Q: The target is the flagellar protein FliJ from Nitrosomonas: MATLHSLKRLLEHAQQQLDDSATKLARLNLKQQESEKTLKLLVDYRRSYQNRIMASAEDGIDPVEWRNYQAFIGKLDTAIGEQQKVVARSLQHTAAGHAEFHAHRRRLKSYGTLAQRHQLDHAAQLSKQEQRQQDEHTTNGISHRSRSR

The starting binder is a nanobody: EVQLVESGGRLVRTGGSLRLSCAASGYGFKYSVMGWFRQAPGKEREVVAAIIVVTGIAWYADSVKGRFTISRDNAKNTVYLQMNSLKPEDTAVYYCARLDRPTGGQLLPSDYDYWGQGTQVTVSS

The two are predicted to dock like this:
Amino acid sequence: MATLHSLKRLLEHAQQQLDDSATKLARLNLKQQESEKTLKLLVDYRRSYQNRIMASAEDGIDPVEWRNYQAFIGKLDTAIGEQQKVVARSLQHTAAGHAEFHAHRRRLKSYGTLAQRHQLDHAAQLSKQEQRQQDEHTTNGISHRSRSR
Amino acid sequence: EVQLVESGGRLVRTGGSLRLSCAASGYGFKYSVMGWFRQAPGKEREVVAAIIVVTGIAWYADSVKGRFTISRDNAKNTVYLQMNSLKPEDTAVYYCARLDRPTGGQLLPSDYDYWGQGTQVTVSS
């Protein structure tokens, strides 16, 4: 059975692992946000460009301008598709980081429960010792004997 | 704060080549759209090329397509315009511009938030 001192060291180590996993998760969240911002930028740009060209088409569009539009939209759609894959991968990495963080948190709680149980058992043993000492003083009669066994 | 500084404009002969640079300061260069514009005497400022910095996707005006190339160097926060097969009609003051949010495209001067001071390009016959 681990001593209370040994349990305290396990708690310190588990706390460090939790803190490290929280730092890693924060970094993964930032990378995910960056990847999502890039995707939004590309989607917003594609929409704005398409709206501009459609408005120009209502006034008559030059065939060369139309071909340039089609080529550029194709480049944007390709980049959007690739960026969607980046976002999906970043989401997977963040989900894994979350699972790791929660595993460490559960482990810390488990060690905390063991330490609390150990402290309650120790307090119960002290209370039994105090009661035995009081009983020894009491069992020496009304005049409070100091010892019996 | 964003500041844009163009360089590289000079006199060149018809058929010559020239490379313009635009050094951008301030945060957010990676997520910006950068553009090159030009203004010939007596004419309105017009877009030449634009680039989505984060991906390198570029757009070109038809008058320069195949002759000009826009590029960027994210480490230096710099955008370039490589100008080949130069013609007298390319003579203009060239401006670098930056757009932090796409709000209607990249084709008009009014689409851009920040501007450089301009650099003169003159193409002689």

Where do they meet?

A: On a helical surface of FliJ. The nanobody's loops cover target Leu41, Leu42, Tyr45, Tyr49, Phe72 and Leu76, with polar links to target Arg52 and Asn68. Numbering runs sequentially along each chain, without an antibody scheme. All structures and binding changes here are computed predictions, not observations. Each variant is compared with the reference, the best design so far.

Q: Does mutating binder Leu107 to Met reduce binding?

A: No, predicted binding holds. Both side chains at this CDR3 position rest against target Tyr49, so methionine offers nothing evidently new. Leucine stays.

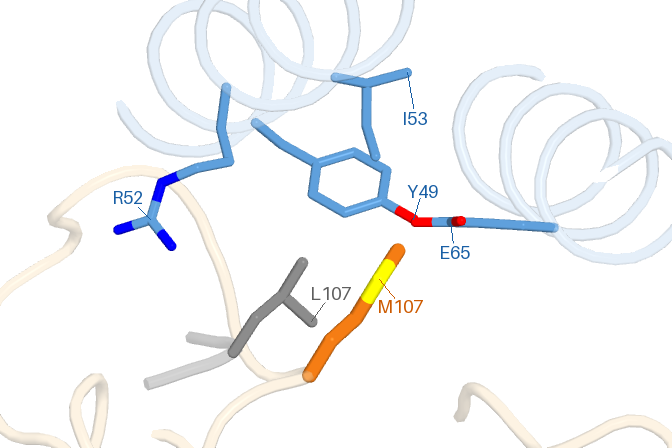
Leu107 to Met, old side chain gray and new orange, with target Tyr49, Arg52, Ile53 and Glu65 in blue. In every panel, a dashed line is a polar contact in that particular model; a bond that most other predictions lack is treated as absent in the text.

Q: Does the Leu107 to Phe variant bind more tightly or more loosely?

A: Neither; it is predicted to bind about as well. The ring still meets target Tyr49, although binder Trp59 loses that residue and binder Leu108 loses target Arg52. The reference stands.

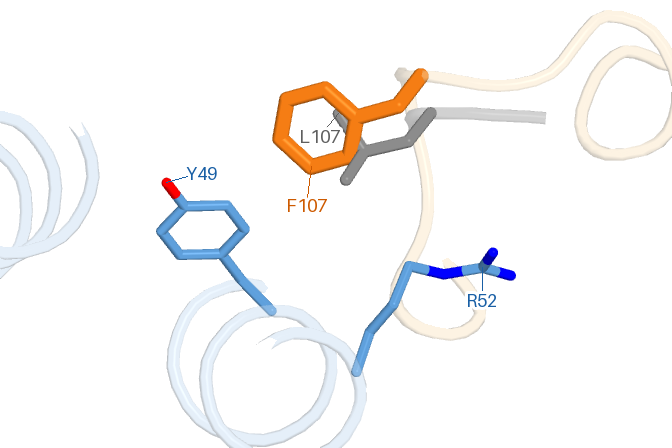
Leu107 to Phe beside target Tyr49 and Arg52.

Q: Val33 to Gln would impair recognition. True?

A: Not true; modelled recognition improves. In CDR1, valine only lies against target Tyr45. Glutamine keeps that contact, adds a backbone hydrogen bond there, and hydrogen-bonds to target Tyr49, suggesting that a longer polar side chain suits these tyrosines. Binder Trp59 gives up target Tyr49, while binder Tyr31, Gln106 and Leu107 gain packing. This becomes the reference.

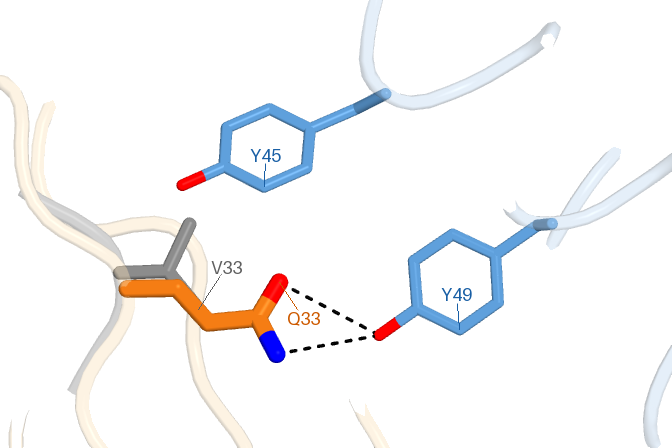
Val33 to Gln with target Tyr45 and Tyr49.

Q: True or false: Ile57 to Met strengthens binding.

A: False; predicted binding weakens. This CDR2 residue still touches target Phe72, Lys75 and Leu76, but binder framework residues Tyr60 and Lys65 lose their hydrogen bonds to target Asn68. Branched isoleucine may seat the loop better than flexible methionine.

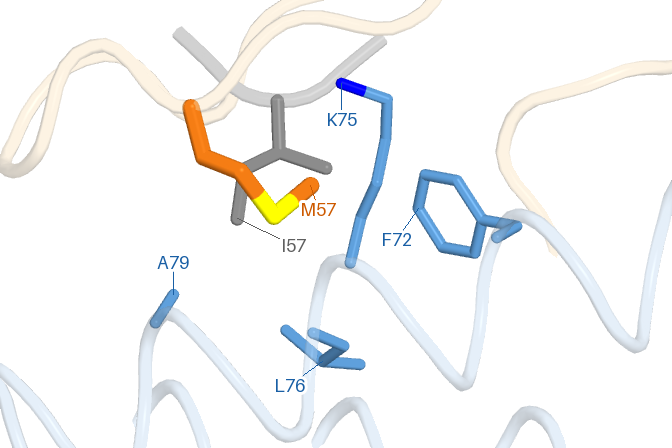
Ile57 to Met near target Phe72, Lys75 and Leu76.

Q: Tell me plainly whether Gln106 to Ser helps or harms.

A: It harms predicted binding. In CDR3, glutamine lies against target Tyr45 and Tyr49, and the shorter serine loses both. New hydrogen bonds, from serine to target Tyr69 and from the binder's Gly105 backbone to target Ser48, apparently cannot replace that packing.

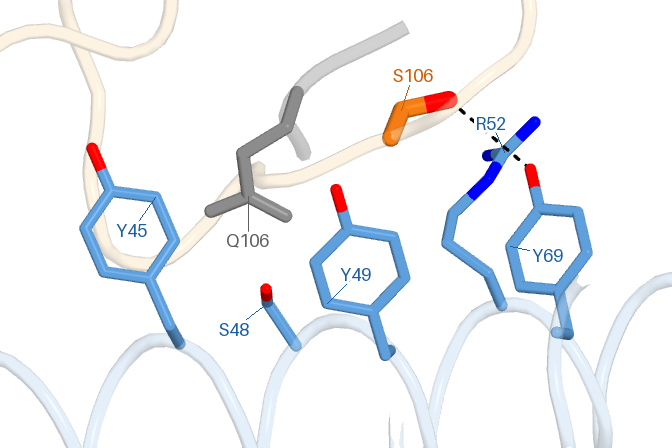
Gln106 to Ser among target Tyr45, Ser48, Tyr49 and Tyr69.

Q: Does Pro102 to Tyr reduce binding?

A: Yes, the predicted loss is large. This CDR3 proline nestles against target Leu41, Asp44 and Tyr45, with a backbone hydrogen bond to target Ser48. With tyrosine, the binder cannot be placed reliably. Proline's compact ring probably both fits the surface and shapes the loop.

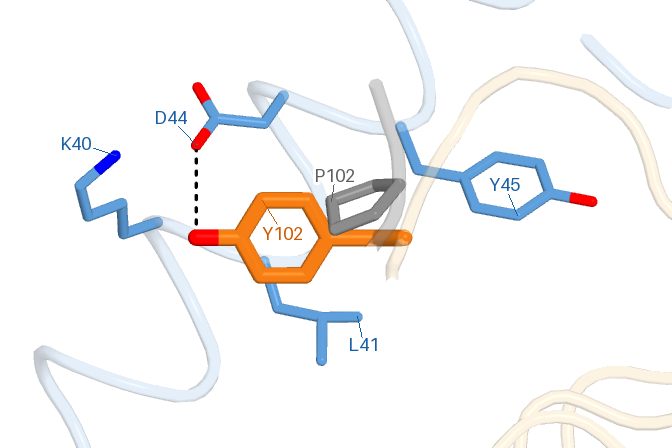
Pro102 to Tyr near target Leu41, Asp44 and Tyr45.

Q: Is binding tighter or looser with Asp111 to Glu?

A: Looser than the reference, by prediction. Either acid forms a salt bridge with target Arg52, but binder Gln106 loses its contact with target Tyr45. Accommodating the extra methylene may shift CDR3.

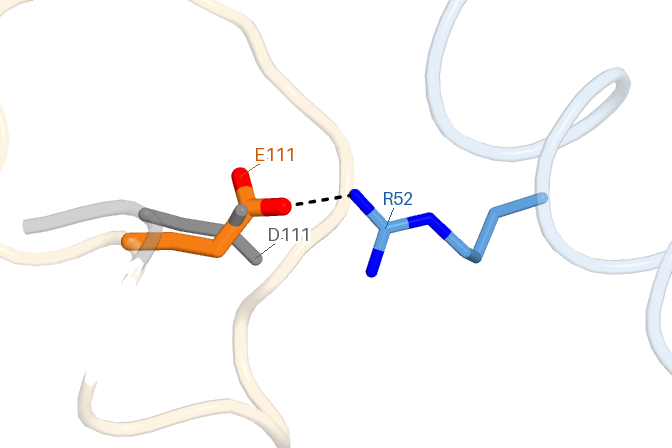
Asp111 to Glu with target Arg52.

Q: Gly105 to Ile would impair recognition. True?

A: True, computed recognition suffers badly. This CDR3 glycine only grazes target Ser48 and Arg52, yet the variant has no dependable bound arrangement. The loop may need glycine's backbone freedom, or lack room for a branched side chain.

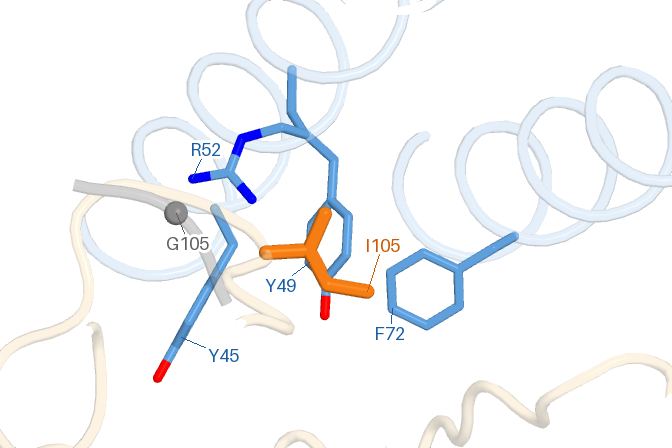
Gly105 to Ile laid onto the reference pose, with target Tyr45, Tyr49, Arg52 and Phe72.

Q: True or false: Gly104 to Leu strengthens binding.

A: False; binding is expected to weaken. Glycine's backbone hydrogen bond to target Arg52 disappears, and leucine merely brushes target Ser48. The added bulk seems to disturb this stretch of CDR3 without finding a surface to cover.

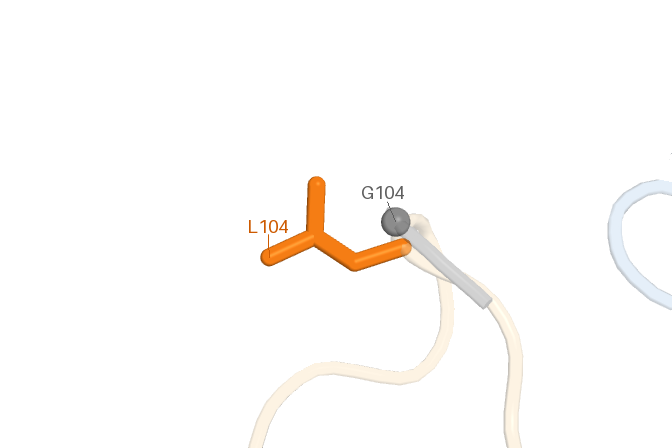
Gly104 to Leu, with no target residue close enough to draw.

Q: Does Leu99 to Ala help or harm?

A: Neither, really, in the prediction. Both residues at this CDR3 position hardly reach target Tyr45, so trimming the side chain removes little interface. The reference keeps leucine.

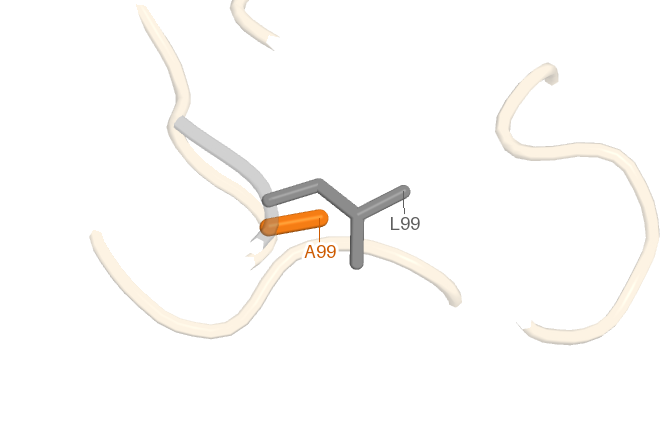
Leu99 to Ala, with no target residue in drawing range.

Q: Does Gln33 to Thr reduce binding?

A: Yes, it reduces predicted binding. Threonine still touches and hydrogen-bonds to target Tyr45, but loses the bond to target Tyr49. Binder Trp59 takes that bond back, and the packing gained by binder Tyr31, Gln106 and Leu107 goes. Since valine also trails glutamine, reach appears to matter beyond polarity alone.

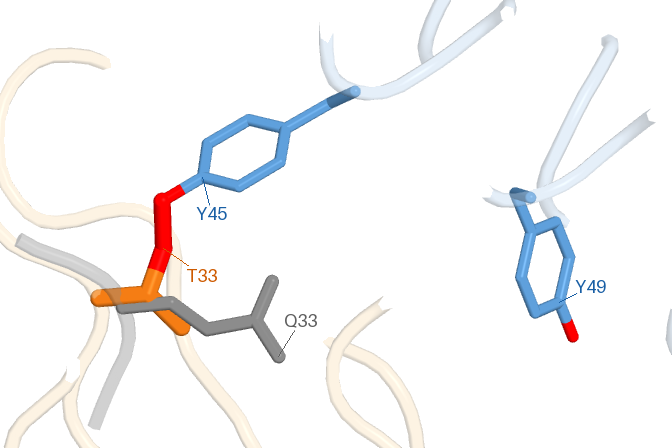
Gln33 to Thr beside target Tyr45 and Tyr49.

Q: Does the Ile57 to Asp variant bind more tightly or more loosely?

A: Far more loosely, the model predicts, and no trustworthy pose emerges. Isoleucine covers target Phe72, Lys75 and Leu76. Burying a carboxylate on that largely nonpolar patch is probably costly, despite the nearby lysine.

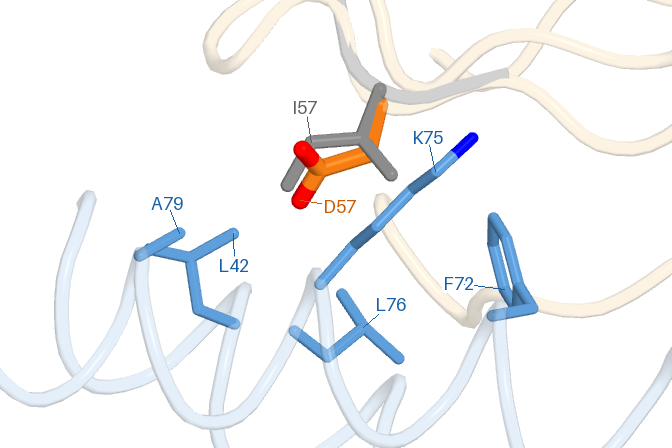
Ile57 to Asp laid onto the reference pose, with target Leu42, Phe72, Lys75 and Leu76.

Q: Leu108 to Met would impair recognition. True?

A: True, modelled recognition is impaired. This CDR3 leucine leans on target Arg52, whereas methionine finds no lasting partner. Binder Ile57 also loses target Leu76, so the effect seems to spread beyond one loop.

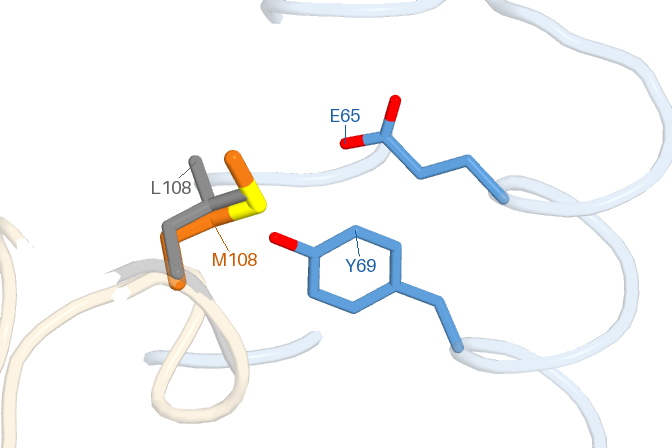
Leu108 to Met, the old binder laid onto the new pose, with target Glu65 and Tyr69.

Q: True or false: Gln106 to Arg strengthens binding.

A: False; computed binding gets weaker. Arginine leaves target Tyr45 and Tyr49 and sits against target Arg52, where the two positive charges probably repel. Binder Leu107 also loses target Tyr69.

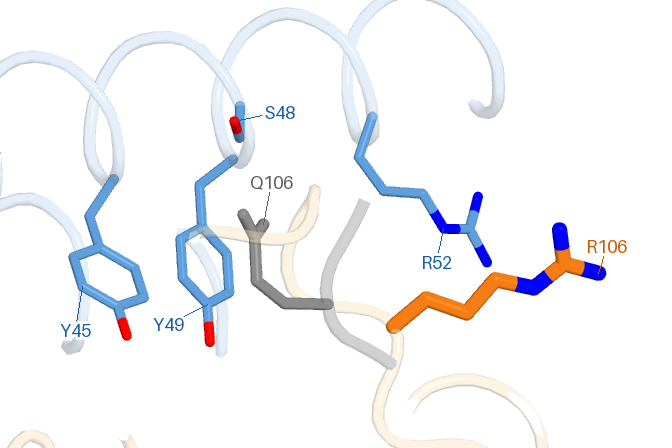
Gln106 to Arg among target Tyr45, Tyr49 and Arg52.

Q: Plainly, does Ala58 to Phe help or harm?

A: It harms predicted binding severely. This CDR2 alanine only skims target Phe72 and Lys75. A large ring may not fit there, though the variant gives no reliable complex from which to judge.

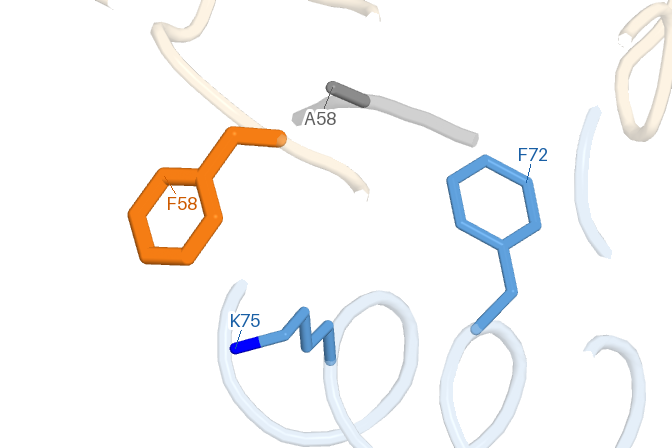
Ala58 to Phe near target Phe72 and Lys75.

Q: Does Gln106 to Leu reduce binding?

A: No, it increases predicted binding. Where glutamine meets target Tyr45 and Tyr49, leucine settles among target Tyr49, Tyr69 and Phe72. This aromatic cluster appears to prefer a nonpolar partner, consistent with serine and arginine faring poorly. The variant becomes the reference, with binder Gln33 retained.

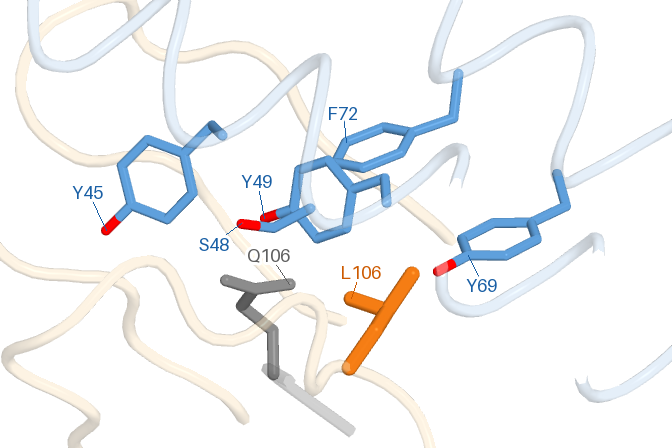
Gln106 to Leu among target Tyr45, Tyr49, Tyr69 and Phe72.

Q: Is binding tighter or looser with Leu99 to Lys?

A: Tighter than the reference, as modelled. Lysine, like leucine, scarcely reaches target Tyr45. Elsewhere, binder Leu106 gains a backbone hydrogen bond to target Tyr69, while binder Tyr60 and Lys65 lose their bonds to target Asn68. These contacts do not clearly explain the gain. The mutation is carried forward.

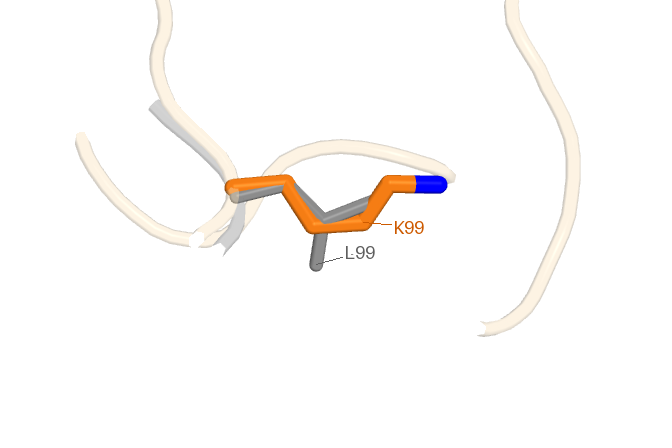
Leu99 to Lys, with no target residue near enough to show.

Q: Thr103 to Asn would impair recognition. True?

A: Not true; predicted recognition stays steady. Either CDR3 residue only grazes target Ser48. The framework bonds to target Asn68 return while binder Leu106 loses its bond to target Tyr69, possibly an even trade. Threonine stays.

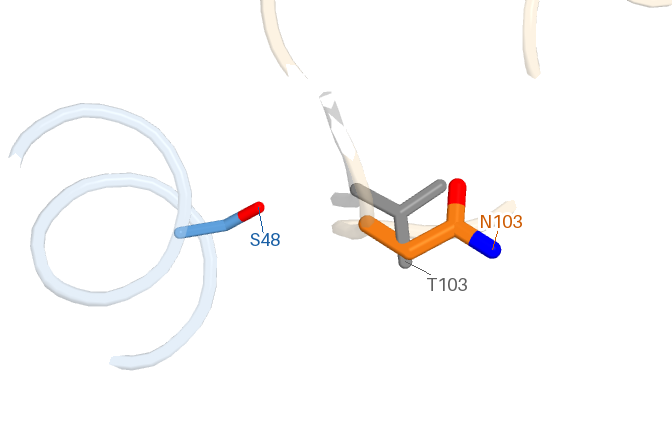
Thr103 to Asn beside target Ser48.

Q: Which design is best overall?

A: The one combining Val33 to Gln, Gln106 to Leu and Leu99 to Lys. It is predicted to bind far better than the starting nanobody, with a confidently modelled interface.

Its sequence is: EVQLVESGGRLVRTGGSLRLSCAASGYGFKYSQMGWFRQAPGKEREVVAAIIVVTGIAWYADSVKGRFTISRDNAKNTVYLQMNSLKPEDTAVYYCARKDRPTGGLLLPSDYDYWGQGTQVTVSS

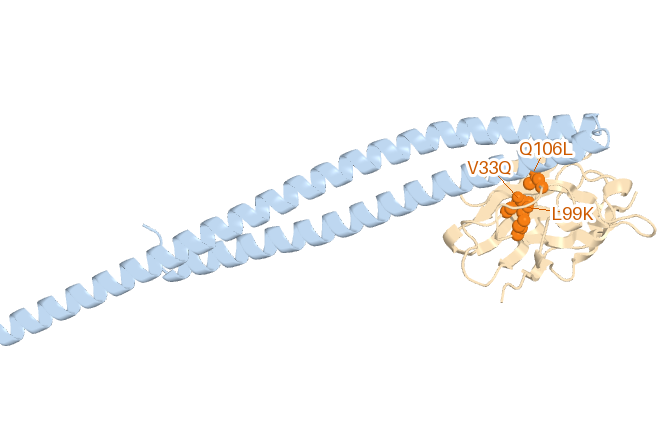
The final complex, target pale blue and binder pale orange, with the mutated side chains as orange spheres.

Q: What does this target want from a binder?

A: The predictions favor close coverage of its aromatic residues. That means a long polar side chain, binder Gln33, spanning target Tyr45 and Tyr49, and branched nonpolar ones, binder Leu106 and Ile57, around target Phe72. They also favor compact binder Pro102 against target Leu41 and Tyr45, and a short acid, binder Asp111, paired with target Arg52. Lysine is preferred at binder position 99 for unclear reasons, while positions 103 and 107 tolerate the mutations tried.

On the binder, the predictions argue against bulk at Ala58, Pro102, Gly104 and Gly105, an acid at 57, and serine or arginine at 106. Even conservative swaps, methionine at 57 or 108 and glutamate at 111, are expected to cost binding.